# Designing a minibinder for a Pseudomaricurvus NTP transferase domain

The target is an NTP transferase domain-containing protein from Pseudomaricurvus sp. HS19, and the sequence used here may cover just one of its domains.

Target sequence: MGSNKALLAWGNVRLVDHLLGLLQSQCRQVLVSTNTVIDALPATVPQLSDTITDAGPLGGVLTGLEWLQQYSTDEWLLSCAVDTPGIPADLLASLIRAWESGSGVVVPVYQQRLHPTCSLWHRSVASQLRRYLEDGERRMLRFLDSTSHSLAAFDDRDGDPFINLNTPEELAGQQSQPHRP

The site is mostly loop, running from target T34 to S49. Beside it lie R28, the strand residue Q29, and a helix carrying W67, Q70 and Y71. The binder has 75 residues and faces the site with its second and third helices and the loop between them.

Starting binder: NRYLAILARYKALKKSGEVKSPEEARRILEDLEEGAESYRRKYRSGENSKEYQEIQFQFAALYPYFKELLRRLEQ

Computed backbone of the complex, before any changes:
């Protein structure tokens, strides 16, 4: 079994439950990046606050990577955005297969569109990422430009598995959810 | 905090590798699960607790280790 952790960022509890199921089938431990407790999640799913506030998705990634360095011997963190309900069941295996030696990040690609919020991150990236965020930078693609990374193609799928559900209308079509307090 | 002390004990057992019995590994997992439920309820609405964050950090390292250990011991 791979030694990986998954980290989610979100705003919709039903999407969180769906993604939790998909990620638990692929990862030994799922970690949830949140500033407030989500009661709907099992107590065995740790919920962590970001150490650098207002850092967007990279803030959650940093928190997971620093946890790996302090408390784990696992090498890799799998990140996943909560608003990507089409996440492949073989996401982790596909990213691992695409890894190229020396790369700190493996980024899924569909028809040349990068989806870095659903990436595989090596533990060694933590210090570079912390410095990037401490300097006030937040942009995901700019960080990747400065970081050795591999691309994992998913072009053999029926449509982009990493499409975000960004509007309430799109979310309402699948689930009825209250906002978190 | 007593739960942090319990987690420290299980961290030491992980480091030493001395747990060899599936019954002991199962008992540790049950302890970890019960503690996680208890502390979640205690801190349900709080976002301020460094204690809760520390508990979550240590739990995240211990729980998967003992789950995998149990799986291996039962093969």
């Amino acid at each position: 079994m791979g030694s990986n952790k998954a980290l989610l960022a979100w705003g919709n509890v039903r999407l969180v439950d769906h993604l939790l199921g998909l990620l638990q089938s692929q990862c030994r431990q799922v970690l949830v990046s949140t500033n407030t407790v989500i009661d709907a999640l099992p107590a065995t799913v740790p919920q962590l606050s970001d150490t650098i506030t207002d850092a967007g998705p990279l803030g959650g990634v940093l928190t997971g990577l620093e946890w790996l360095q302090q408390y784990s011997t696992d090498e890799w963190l799998l990140s996943c955005a909560v608003d990507t309900p089409g996440i492949p069941a073989d996401l982790l295996a596909s990213l691992i297969r695409a890894w190229e030696s020396g790369s700190g990040v493996v980024v899924p690609v569909y028809q040349q569109r990068l989806h870095p919020t659903c990436s595989l991150w090596h533990r060694s990236v933590a210090s570079q990422l912390r410095r990037y965020l401490e300097d006030g930078e937040r942009r995901m693609l700019r960080f990747l430009d400065s970081t050795s990374h591999s691309l994992a193609a998913f072009d053999d799928r029926d449509g982009d598995p990493f499409i975000n559900l960004n509007t309430p209308e799109e979310l309402a079509g699948q689930q009825s959810q209250p906002h978190r307090p | 905090n007593r739960y942090l002390a319990i987690l420290a004990r299980y961290k030491a057992l992980k480091k030493s590798g001395e747990v060899k019995s599936p019954e002991e590994a199962r008992r540790i997992l049950e302890d970890l699960e019960e503690g996680a439920e208890s502390y979640r309820r205690k801190y349900r609405s709080g976002e301020n607790s460094k204690e809760y964050q520390e508990i979550q950090f240590q739990f995240a390292a211990l729980y998967p280790y003992f789950k995998e250990l149990l799986r291996r011991l039962e093969q």

All structures and binding outcomes here come from computation, not measurement. Each trial makes one or more changes to the current lead, meaning the best design up to that point, and is compared with it.

## Helix 3 and the aromatic patch

Trial 1 is A60G. Carrying it, the modelled complex appears less stable than the current lead. Binder A60 rests against target P46 and W67, whereas the glycine variant cannot be placed on the target with confidence. Losing the methyl group may leave a gap or loosen the helix in this setting. Alanine stays.

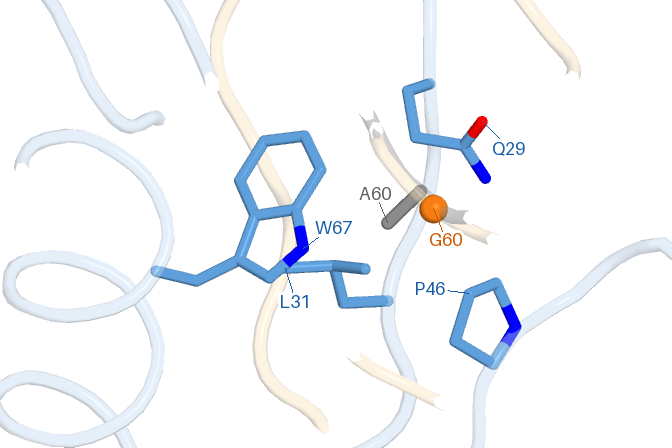
A60G near target Q29, P46 and W67, with the old side chain in gray, the new one in orange and target residues in blue. Throughout, dashed lines are the polar contacts of just the one model drawn; the discussion ignores those that don't recur across predictions.

In trial 2, F57S is predicted to be an improvement. The binder's phenylalanine lies against target L48, W67 and Y71, with a backbone hydrogen bond to W67. Serine gives up L48 but still touches both rings and hydrogen-bonds to W67. Binder N48 also gains contact with target V37 and Q47, while binder R40 loses some hydrogen bonds. A small polar residue may let the helix settle more comfortably beside the bulky rings. F57S is carried forward.

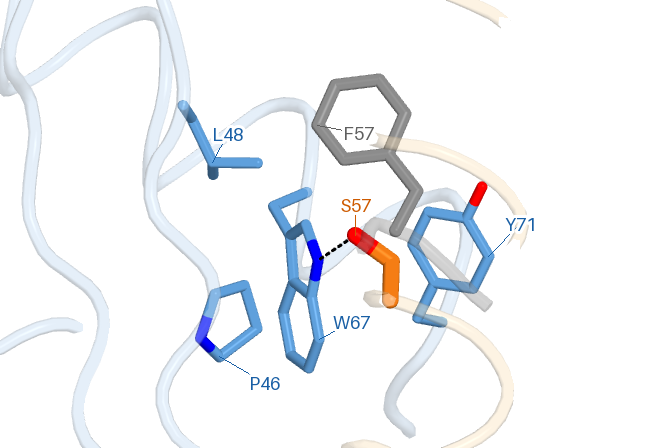
F57S with target L48, W67 and Y71.

Trial 3 tests Q56E, and the model expects sharply diminished binding. Binder Q56 only grazes target A43, yet the glutamate variant has no reliable binding position. One plausible cause is the cost of putting a negative charge beside a largely nonpolar stretch of loop. The change is dropped.

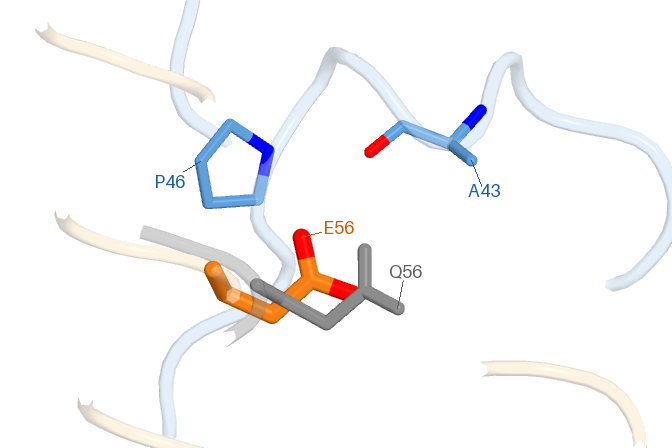
Q56E laid onto the earlier design's pose, near target A43 and P46.

With Y65F in trial 4, the computed complex appears about as stable as the current lead. Neither ring makes lasting contact with the target, so the hydroxyl seems to contribute little. The binder keeps its tyrosine.

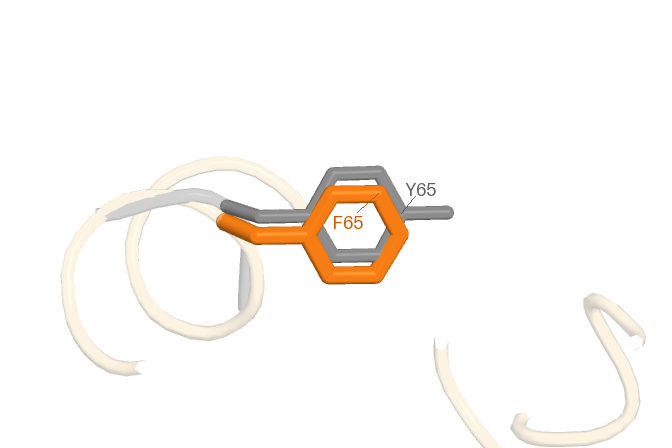
Y65F, with no target residue close enough to draw.

## Helix 2 and the connecting loop

Trial 5 combines A36W/N48V/A60H and is likely a major setback, with no trustworthy placement predicted. In the current lead, binder A36 touches target A43, and binder A60 touches target T44 and P46. Binder N48 meets target V37 and hydrogen-bonds to the Q47 backbone. Large rings could crowd the alanine sites, and a valine side chain cannot hydrogen-bond, but the trial does not separate these effects. None of the changes is kept.

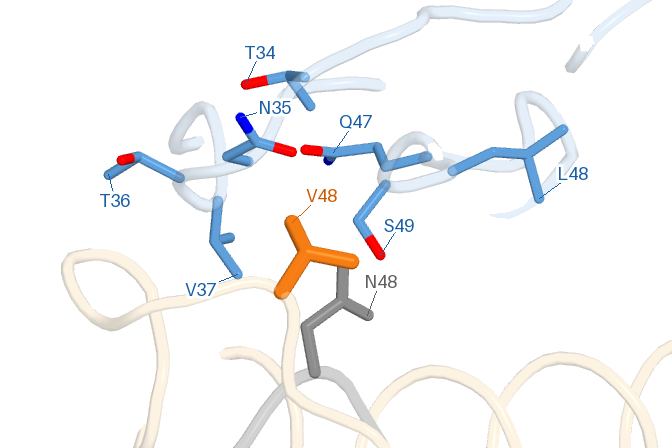
N48V with target V37, Q47 and S49.

Given R40K in trial 6, the model expects essentially unaltered binding. Lysine preserves the arginine's hydrogen bond to the backbone of target L41, though not its contact with A43. Either long, positive donor appears able to serve this stretch of backbone. Arginine remains.

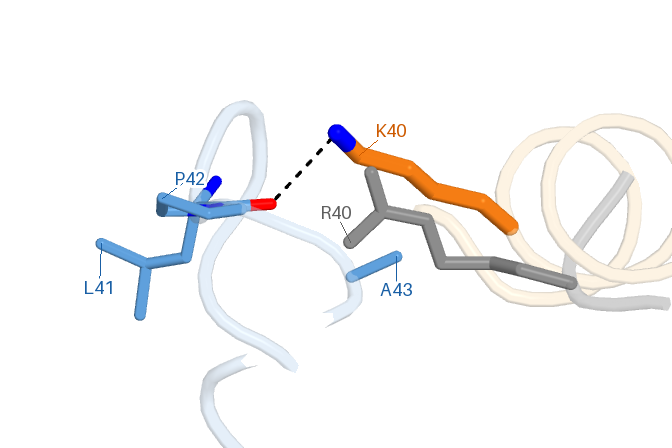
R40K with target L41, P42 and A43.

Trial 7 introduces N48R, and the modelled complex appears much more stable than the current lead. Arginine retains the asparagine's contacts with target V37 and the Q47 backbone, and adds hydrogen bonds to S49 and the T34 backbone. Neighbouring binder E47 also comes to rest on target V37. The longer reach and multiple donors of arginine probably help it bridge both ends of the target's loop. This becomes the current lead.

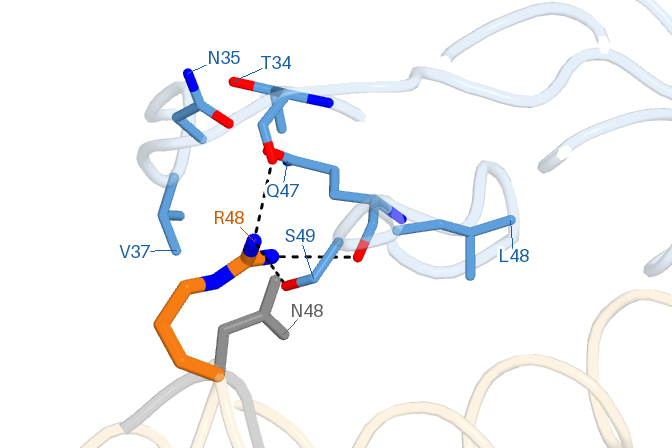
N48R with target T34, V37, Q47 and S49.

## Helix 3 and helix 1

In trial 8, A61V is predicted to be a large setback. Binder A61 touches target W67 and Y71, while valine touches only W67. Further away, binder A36 and R40 lose target A43, and R40 loses its hydrogen bond to the L41 backbone. With its present neighbours, the branched side chain may tilt the binder and lift helix 2 away. The change is not taken up.

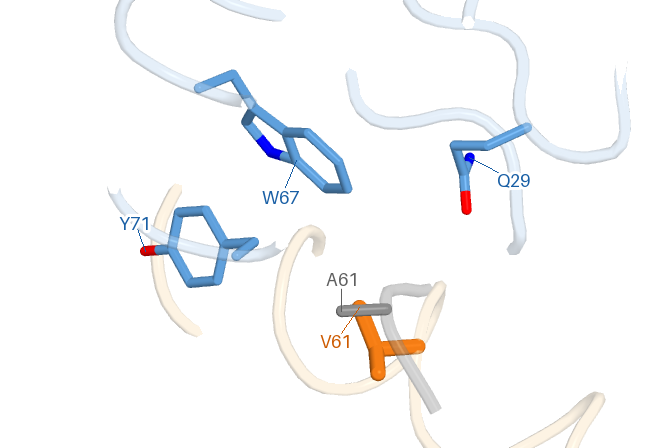
A61V with target Q29, W67 and Y71.

For A5E in trial 9, the model expects greatly diminished binding. This helix 1 position has no persistent target contact in either form. Elsewhere, binder E47 loses target V37 and binder A60 loses target T44, while binder R48 gains a bond to the target's N35 backbone. These shifts hardly explain so large a drop, and an effect on the binder's own fold is possible. Alanine is retained.

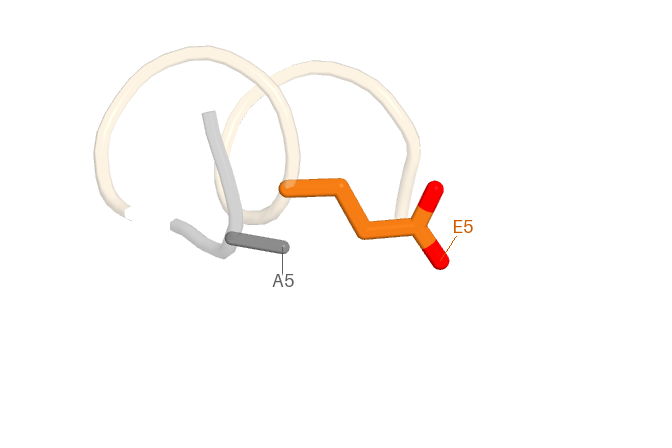
A5E, with no target residue near enough to show.

## The loop and its neighbouring helices

Carrying Y10K/E47F/Q56M in trial 10, the predicted complex appears less stable than the current lead. Binder position 10 stays clear of the target. Binder F47 extends the glutamate's contact with target V37 to Q47 and S49, and binder M56 leans on target A43, which the glutamine only brushed. Binder R48, however, lets go of target T34, V37 and S49 and bonds to the N35 backbone instead. The set is discarded.

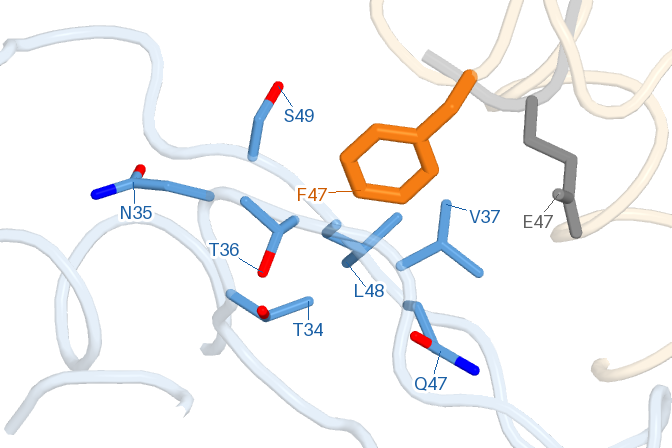
E47F in trial 10, with target V37, Q47 and S49.

Trial 11 makes E47F/Q56M alone, a likely improvement according to the model. Binder F47 now spreads across target T34, N35, T36, V37, Q47 and S49, and binder M56 again meets target A43. Binder R48 gives up the same contacts as before, but binder R40 and R44 gain target V37. The broad ring and flexible methionine probably cover the loop better than the polar residues did, though their shares cannot be separated. Both are carried forward. Only Y10K distinguishes this trial from the previous one, so it accounts for that loss, perhaps by disturbing the binder's fold.

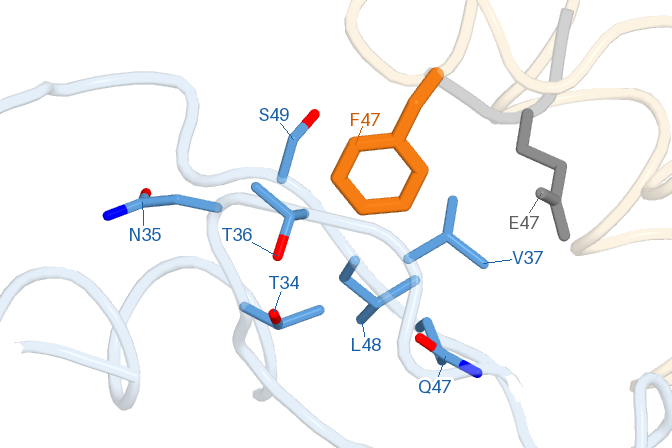
E47F in trial 11, with target T34, N35, T36, V37, Q47 and S49.

Given Y63H in trial 12, the model expects diminished binding. Both rings touch target T44, but with histidine, binder F47 loses target N35 and S49, and binder R40 loses target V37. Small gains elsewhere evidently do not compensate. The larger tyrosine may hold the binder at a better angle, and it stays.

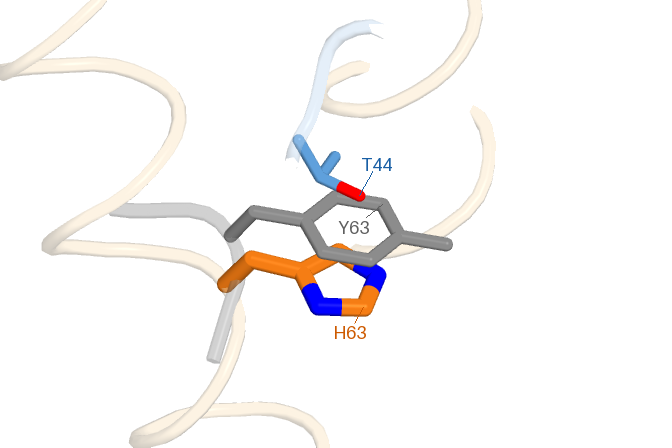
Y63H with target T44.

With R48K in trial 13, the computed complex appears as stable as the current lead. Now that binder F47 covers the loop, either side chain only skims target N35 and S49, which may be why they are interchangeable here. Arginine is kept.

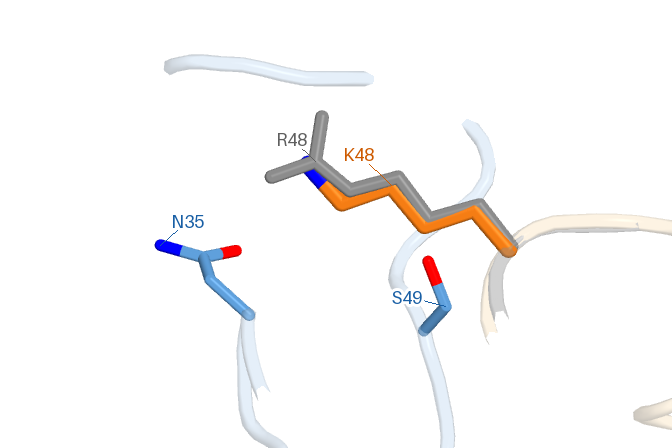
R48K with target N35 and S49.

## Across helices 2 and 3

Trial 14 brings together E33A/A60G/A61V, which is predicted to be an improvement. Binder position 33 stays at the fringe of target T44. Binder G60 loses the alanine's contact with target P46 but keeps its backbone hydrogen bond to Q29. Binder V61 reaches both target W67 and Y71, where alanine in this lead touches only Y71, and binder R40 adds a bond to the target's I38 backbone.

A60G and A61V each hurt alone in earlier leads, so glycine may be making room for valine. E33A or the changes adopted since could also be responsible. All three are carried forward.

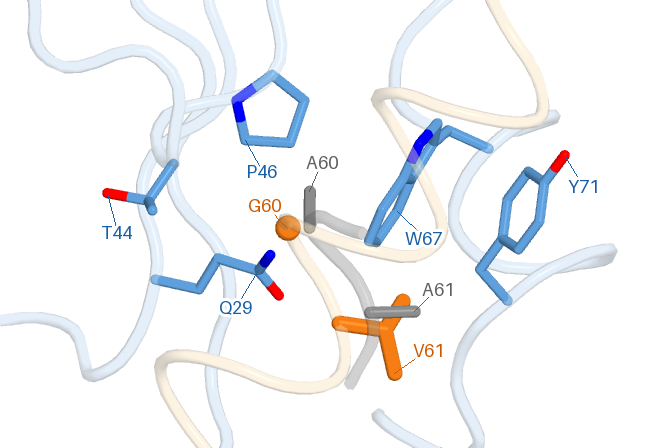
A60G and A61V with target Q29, P46, W67 and Y71.

For K50P/Y65K in trial 15, the model expects about the same binding. Neither position holds a contact with the target before or after. Binder E54 gains a hydrogen bond and close contact with target Y71, to no evident benefit. The current lead stands.

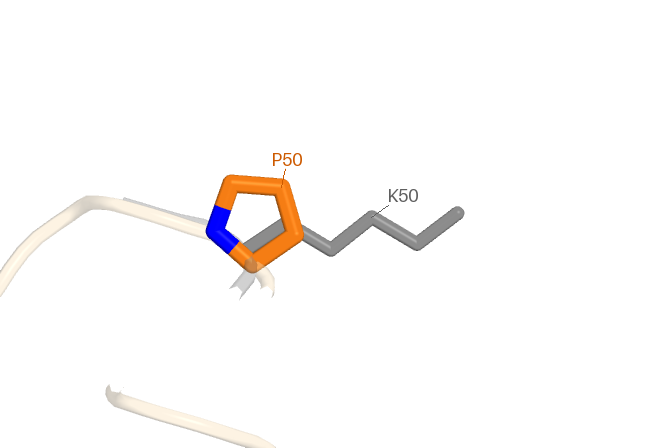
K50P, with no target residue within drawing range.

Carrying E37K/R40M/Y63W in trial 16, the modelled complex appears far less stable and has no dependable arrangement. In the current lead, binder E37 bonds to the backbone of target A43, binder R40 to those of target I38, D39 and L41, and binder Y63 touches target T44. Methionine cannot replace the arginine's bonds, but the charge reversal or the bulkier ring could equally be at fault. All are dropped.

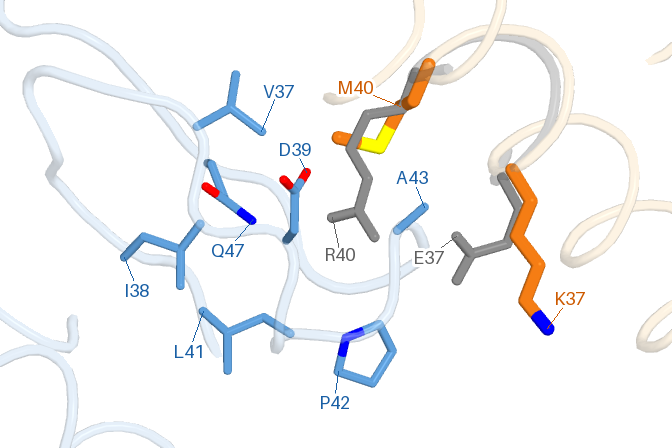
R40M and E37K laid onto the earlier design's pose, near target I38, D39, L41 and A43.

In trial 17, M56H is predicted to be a severe setback. Histidine keeps the methionine's contact with target A43, adds P46 and hydrogen-bonds to the Q47 backbone, while binder Q53 loses its bond to the target's S49 backbone. The contacts alone do not explain the size of the loss, although a rigid polar ring may fit less well than a flexible chain. Methionine stays.

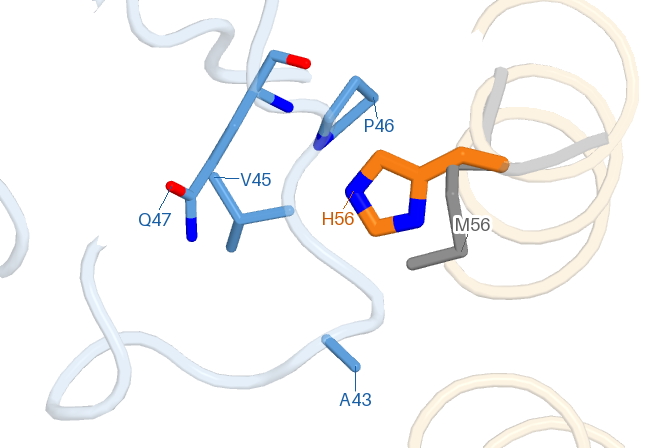
M56H with target A43, P46 and Q47.

## The complete interface

The best design overall comes from trial 14 and carries E33A/E47F/N48R/Q56M/F57S/A60G/A61V. It is predicted to bind far better than the starting design, with a confidently modelled interface.

Final binder: NRYLAILARYKALKKSGEVKSPEEARRILEDLAEGAESYRRKYRSGFRSKEYQEIMSQFGVLYPYFKELLRRLEQ

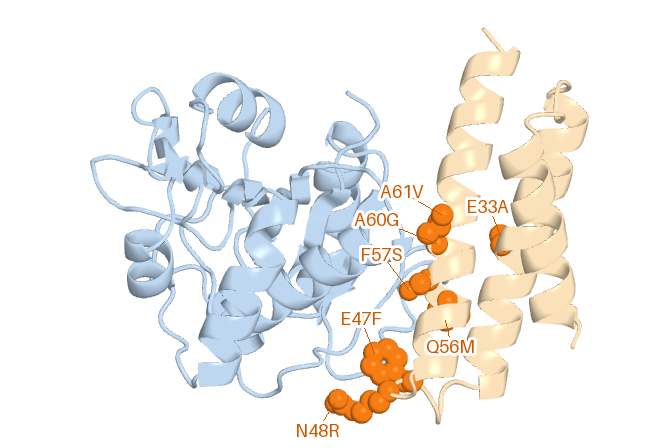
The whole final complex, with the target in pale blue, the binder in pale orange and side chains that differ from the start as orange spheres.

## What the target wants

Along the target's loop, the predictions favor long, positive hydrogen-bond donors at binder positions 40 and 48, where arginine and lysine perform alike. They also favor phenylalanine at 47, spread over target V37 and its neighbours, together with methionine at 56 against target A43. Binder R44 forms a salt bridge with target D39, and binder Q53 bonds to the target's Q47 and S49 backbones, though neither position was varied.

Beside target W67 and Y71, the predictions favor a small polar serine at binder 57. Glycine at 60 and valine at 61 are favored as a set with alanine at 33, and neither helped when tried singly. Tyrosine is preferred to histidine at binder 63, against target T44, while positions 50 and 65 appear tolerant.

The predictions argue against glutamate or histidine at binder 56, and against the combined changes A36W/N48V/A60H and E37K/R40M/Y63W. They also disfavor the charged substitutions A5E and Y10K in helix 1, even though neither position touches the target.